User: Which surface of the target, the DNA-binding protein YbaB, does this minibinder cover?
Target: MDEGGILGPDGARDYLRGWQGRVDRMAVDARAVSERLGNLRVTAEDANGIAEVTIDSTGALVDIRFSERIQHAQPDVVSRAVLNAVREARSSAADRSRQIVLDIMGGESAAGRAIADRMAEQLRGPDSGGAGRGVEG
Starting binder: SDDDDDEVIRRIARRIRRELSSIPNPNHRAFFGREIVKAAARSLPGRISRRAAIRIMRKLLELFEA

Structure prediction before any mutation:
């Protein structure tokens, strides 16, 4: 006789039905989130307005545009501008992805919040430092 | 045993993966597969042990599959 005997057949069936319903809801919501993330594009600029980058929900770079200011910038300044713009875009993408999850899966639920936080964490990456903010510009 | 507990977890994971099969992006399937299992496990009462939670889920799977 073990703890499994505490649940009678009707109690276990009700619990399984509830559990399955929660899993089904999260799976439907996951599909919706996945579709929204597929459309996500985030554009950011460096603080000096030299470079503008656009990334997708995976953090992949899909576009770069430079301002006319590039004509007066040293190459290393341009390189730093791109990296700063990417850092800002990844921070914004993490925030937006978090919000997409919360909007669809419910911000009031602990499960929805945990999933949203994990999604954002994955986008920022473990070595982004101050959560992707430009900290030492 | 740990082997029996692992089998319960694997059966649950297979069920969740089936529910997620319509998601085209494989990274999203993997991500949500892991996170939904975690979320489902956390919906169990917080005062029971992991082993007790697995026994309950094993019992539920037996009733569902009968």
């Amino acid at each position: 006789m073990d703890e499994g005997g505490i649940l009678g057949p009707d109690g276990a069936r009700d619990y399984l039905r509830g559990w399955q319903g929660r899993v089904d809801r999260m799976a439907v919501d996951a599909r919706a989130v996945s579709e929204r993330l597929g459309n996500l594009r985030v554009t950011a600029e460096d603080a000096n307005g030299i470079a503008e980058v656009t990334i997708d929900s995976t953090g992949a770079l899909v576009d770069i545009r430079f301002s006319e200011r590039i004509q007066h910038a040293q190459p290393d300044v341009v390189s730093r501008a791109v990296l700063n713009a990417v850092r800002e875009a990844r921070s914004s993408a993490a925030d937006r992805s978090r919000q997409i999850v919360l909007d669809i899966m419910g911000g009031e639920s602990a499960a929805g919040r945990a999933i949203a936080d994990r999604m954002a964490e994955q986008l920022r990456g473990p070595d982004s430092g101050g959560a992707g903010r430009g900290v030492e510009g | 045993s740990d082997d029996d507990d692992d089998e319960v977890i694997r059966r649950i994971a297979r069920r969740i993966r089936r529910e997620l099969s319509s998601i085209p992006n494989p990274n999203h399937r993997a991500f949500f597969g892991r996170e939904i299992v975690k979320a489902a496990a956390r919906s169990l009462p917080g005062r029971i042990s992991r082993r007790a939670a697995i026994r309950i889920m094993r019992k539920l799977l037996e009733l569902f599959e009968a």

Reply: A largely hydrophobic, helical face, from target Tyr15 to Leu37, plus Ile115, Arg118 and Met119. All structures and binding effects here are predicted from modelled interfaces, not measured.

User: The starting binder is our template. Its Ile23 touches target Ala30, Arg31 and Ser34; Ala52 has no steady contact. How do lysine in place of Ile23 and phenylalanine in place of Ala52 change affinity?

Reply: They probably lower it sharply. No reliable binding arrangement emerges. Lysine may be repelled by target Arg31, though either swap could be responsible.

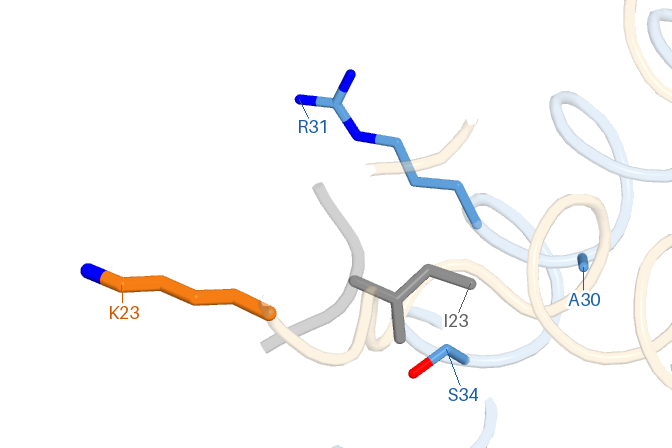
Lysine in place of Ile23 near target Ala30, Arg31 and Ser34, with old side chain gray, new orange and target blue. Here and below, any dashes link polar atoms that lie close in one sampled model; the text goes by what most predictions agree on, which may be fewer bonds.

User: Binder Ile12 and Ala40 touch target Trp19, Phe31 touches target Ile115, Arg118 and Met119, and Leu60 makes no steady contact. With valine in place of Ile12 and Leu60, asparagine in place of Phe31 and isoleucine in place of Ala40, is it less sticky?

Reply: Yes, much less in the prediction, with no dependable placement. Polar asparagine may suit that greasy patch poorly.

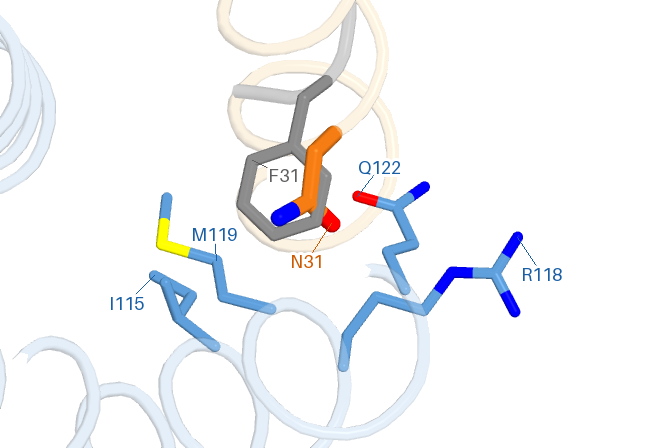
Asparagine in place of Phe31, near target Ile115, Arg118 and Met119.

User: Should I worry about phenylalanine in place of Lys59 and alanine in place of Leu60? Neither original steadily touches the target.

Reply: No, predicted binding barely moves. The replacements make no steady contact either, and the template stays.

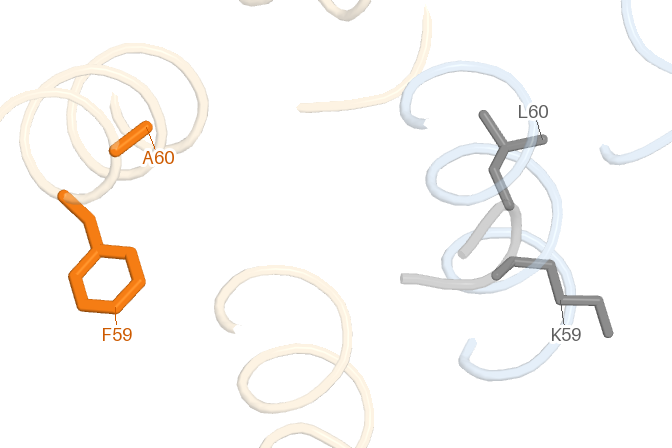
Phenylalanine in place of Lys59 and alanine in place of Leu60.

User: What does phenylalanine in place of both Ile23, beside target Ala30, and the noncontacting Met57 do to affinity?

Reply: It probably lowers it. The modelled placement is too uncertain to show which swap is responsible.

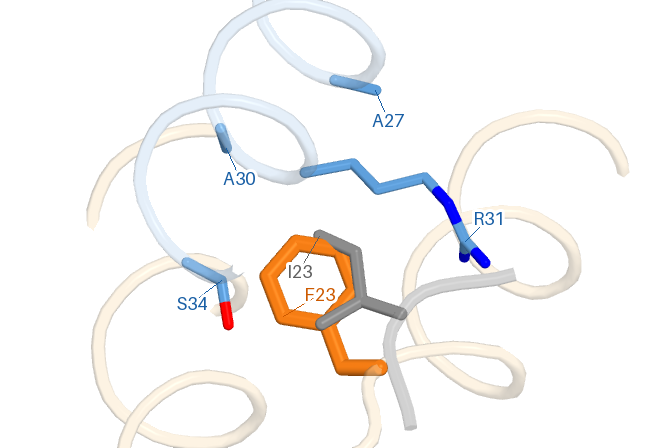
Phenylalanine in place of Ile23, near target Ala30, Arg31 and Ser34.

User: Binder Phe31 and Glu35 meet target Arg118, the latter through a salt bridge; Leu44 touches target Tyr15, and Met57 nothing steadily. Does stickiness fall with tyrosine in place of Phe31, aspartate in place of Glu35, methionine in place of Leu44 and isoleucine in place of Met57?

Reply: Yes, a steep fall is predicted, and no convincing complex forms. Shorter aspartate might miss the arginine, but that swap isn't isolated.

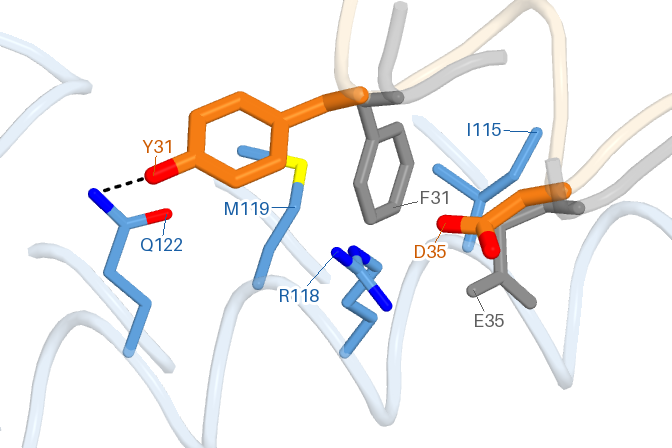
Tyrosine in place of Phe31 and aspartate in place of Glu35, near target Ile115 and Arg118.

User: Binder His28 hydrogen-bonds to target Ser34, and Phe32 contacts target Ala30, Val33, Ile115 and Met119. Could glutamine in place of His28 and leucine in place of Phe32 wreck binding?

Reply: They seem to leave predicted binding alone, so the template stands. Glutamine keeps the hydrogen bond, while leucine retains only Ala30. The binder shifts, and a new salt bridge from its Glu19 to target Arg31 may compensate.

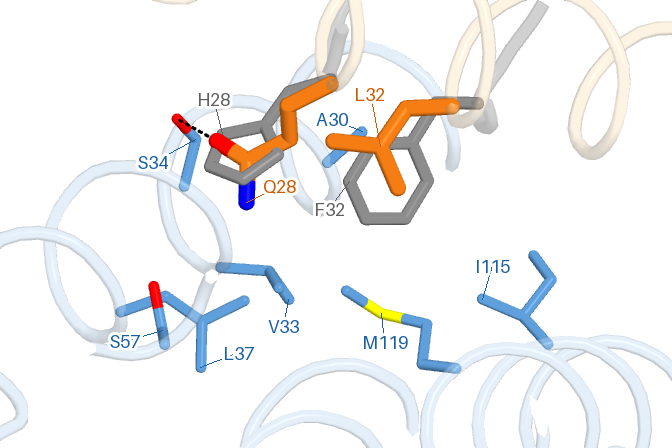
Glutamine in place of His28 and leucine in place of Phe32, near target Ala30, Ser34 and Met119.

User: How does affinity respond to tyrosine in place of Leu20, valine in place of Ile23, glutamine in place of Glu35 and aspartate in place of Leu63? The first two originals sit by target Ala30, Glu35 pairs with target Arg118, and Leu63 lacks steady contact.

Reply: It probably drops. The binder finds no trustworthy position; neutralizing its Glu35 is one plausible cause.

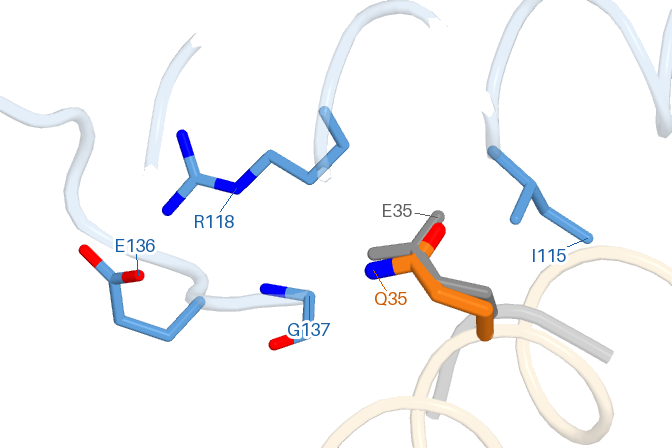
Glutamine in place of Glu35, near target Ile115 and Arg118.

User: Neither binder Asp5 nor Arg47 steadily contacts the target. With leucine in place of Asp5 and phenylalanine in place of Arg47, is it less sticky?

Reply: No, it is predicted to be stickier, and this candidate becomes the template. Leucine makes no steady contact, but phenylalanine rests against target Ala12 and Tyr15, possibly extending the hydrophobic interface.

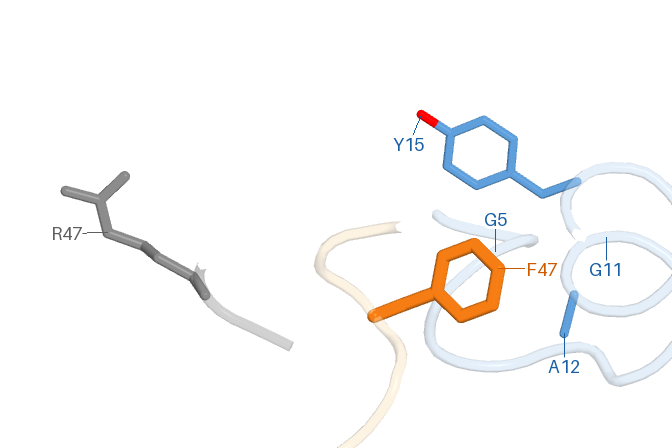
Phenylalanine in place of Arg47, near target Ala12 and Tyr15.

User: Binder Asp4 also lacks a steady partner. Is leucine in place of Asp4 a worry?

Reply: No, it should enhance predicted binding, so it joins the template. Leucine settles against target Arg13 and Leu16. The added nonpolar contact apparently outweighs a lost salt bridge between binder Arg15 and target Asp24.

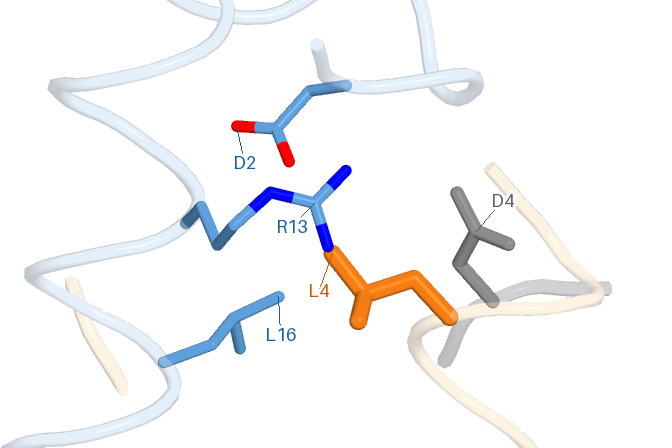
Leucine in place of Asp4, near target Arg13 and Leu16.

User: Binder Phe32 now reaches target Met105 besides its earlier partners. How does alanine in place of Phe32 change affinity?

Reply: It probably lowers it. Alanine keeps only target Ile115, the binder shifts, and its His28 loses the bond to target Ser34. A methyl group seems too small for this hydrophobic patch.

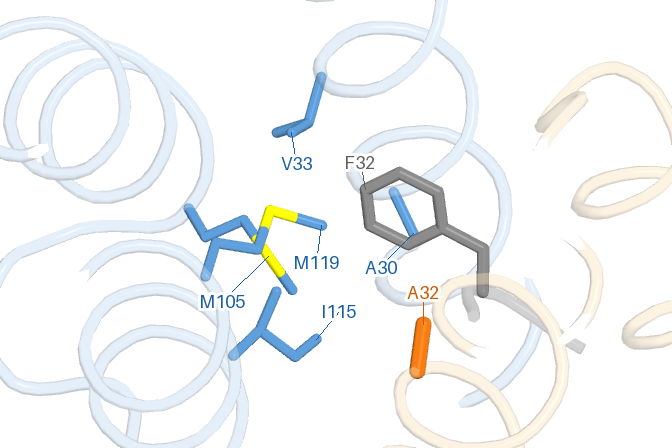
Alanine in place of Phe32, near target Val33, Met105 and Ile115.

User: And alanine in place of Phe32 together with glycine in place of Ser43, which hydrogen-bonds to target Trp19? Less sticky than the template?

Reply: Yes, far less by prediction, with no reliable docking. Since alanine alone costs less, the glycine likely adds harm.

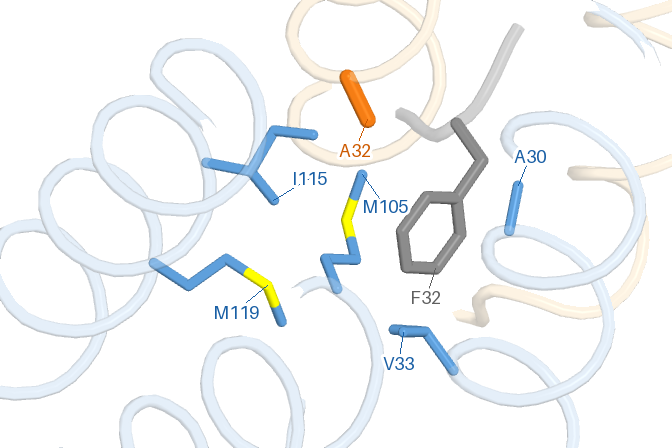
Alanine in place of Phe32, near target Ala30, Ile115 and Met119.

User: Binder Ser22 grazes target Arg31, Ile23 touches target Arg31 and Ser34, His28 bonds to target Ser34 and Ser57, and Phe31 lies against target Ile115, Arg118 and Met119. Should I fear threonine in place of Ser22, phenylalanine in place of Ile23, glutamine in place of His28 and isoleucine in place of Phe31?

Reply: No, binding is predicted to improve, making this the template. Threonine and the phenylalanine's backbone hydrogen-bond to target Ser34, glutamine bonds to target Ser57, and isoleucine touches target Arg118. This polar network may help, though no swap earns sole credit. Phenylalanine at binder position 23 evidently can fit, despite the earlier result.

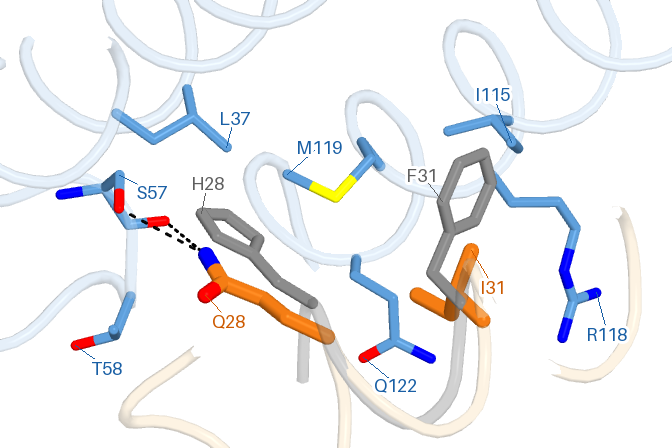
Glutamine in place of His28 and isoleucine in place of Phe31, near target Ser57, Arg118 and Met119.

User: Binder Ile9 and Ile12 touch target Trp19, Gln28 bonds to target Ser57, and Ala39 touches target Met26. What happens to affinity with lysine in place of Ile9, valine in place of Ile12, methionine in place of Gln28 and valine in place of Ala39?

Reply: It probably falls greatly. Both valines keep their contacts, but lysine loses target Trp19, and methionine trades the Ser57 bonds for contact with target Leu123. Either loss could matter.

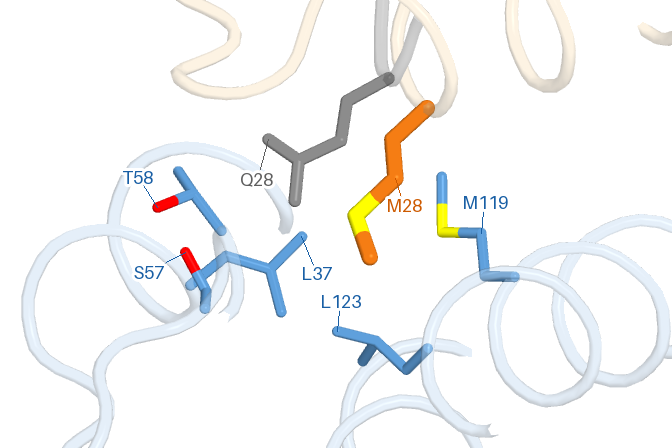
Methionine in place of Gln28, near target Ser57, Met119 and Leu123.

User: Does glycine in place of Ser43 alone, the partner of target Trp19, make the binder less sticky?

Reply: Yes, much less, the prediction says. Glycine merely brushes target Tyr15, Trp19 and Arg22. The missing hydrogen bond is a likely cause, and glycine may also loosen the helix.

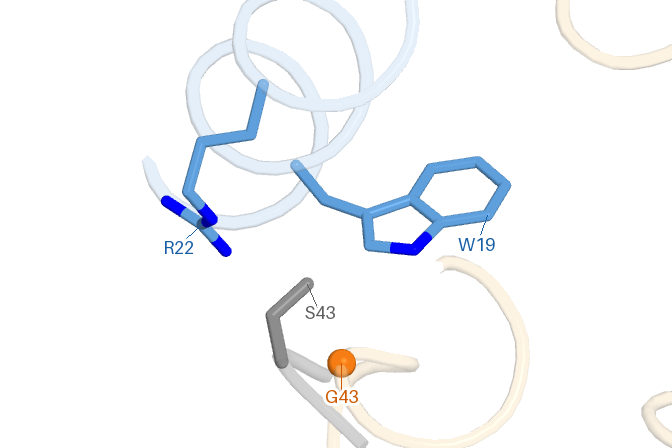
Glycine in place of Ser43, near target Trp19 and Arg22.

User: Binder Glu19 forms a salt bridge with target Arg31. Might alanine in place of Glu19, plus asparagine in place of the Trp19-bonded Ser43, wreck binding?

Reply: Yes, binding is predicted to worsen greatly. Alanine keeps only target Ala27, and asparagine, though polar, makes no bond to target Trp19. Both losses may contribute.

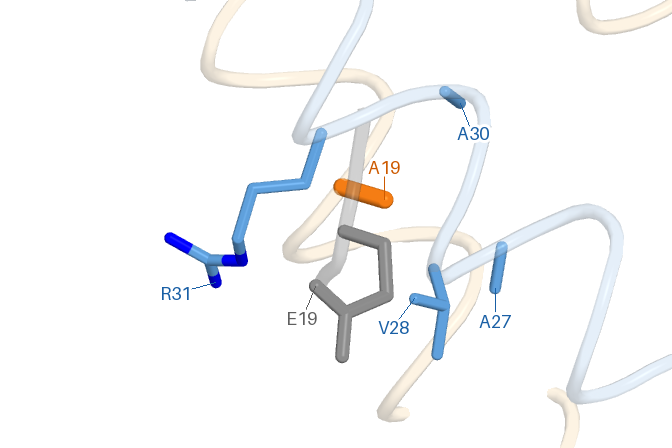
Alanine in place of Glu19, near target Ala27, Val28 and Arg31.

User: Binder Asn25 touches target Thr58, while Ile54 has no steady contact. How do aspartate in place of Asn25 and glutamate in place of Ile54 change affinity?

Reply: They probably raise it, and both enter the template. Aspartate still touches target Thr58 and glutamate has no steady partner, so contacts don't explain the gain.

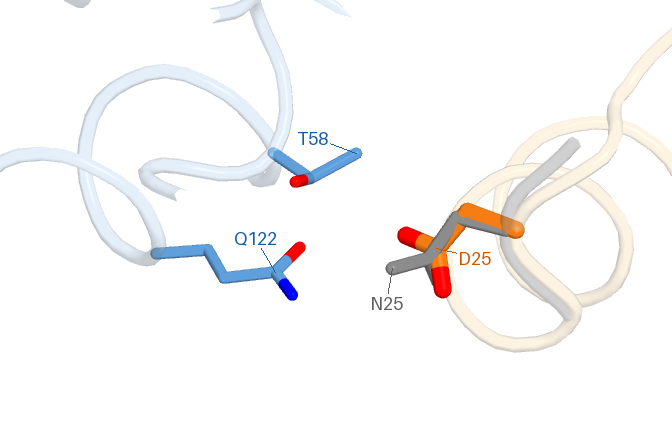
Aspartate in place of Asn25, near target Thr58 and Gln122.

User: Which candidate is best overall?

Reply: That last one, predicted to bind far better than the start: SDDLLDEVIRRIARRIRRELSTFPDPNQRAIFGREIVKAAARSLPGFISRRAAERIMRKLLELFEA

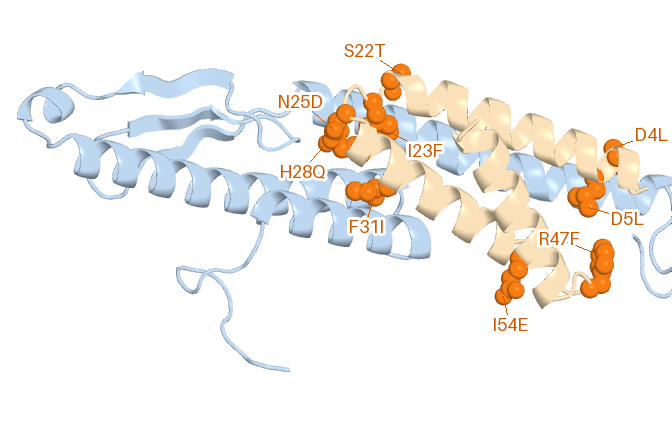
The final complex, target pale blue and binder pale orange, with changed side chains as orange spheres.

User: So what does this target want?

Reply: The predictions favor hydrophobic coverage: binder Leu4 and Leu5 on target Leu16, Ile9 and Ile12 around target Trp19, and a large nonpolar residue at binder position 32 against target Val33, Ile115 and Met119. Binder Phe47 arrives with a gain, though its contacts don't persist in the final model.

They also favor well-placed polar groups: binder Ser43 bonding to target Trp19, Thr22 and Gln28 bonding to target Ser34 and Ser57, and glutamates at binder positions 19 and 35 facing target Arg31 and Arg118. The clearest things to avoid are alanine at binder position 32 and glycine at 43. Removing those glutamates or putting lysine at binder position 9 or 23 also looks risky, although that evidence comes only from combined swaps.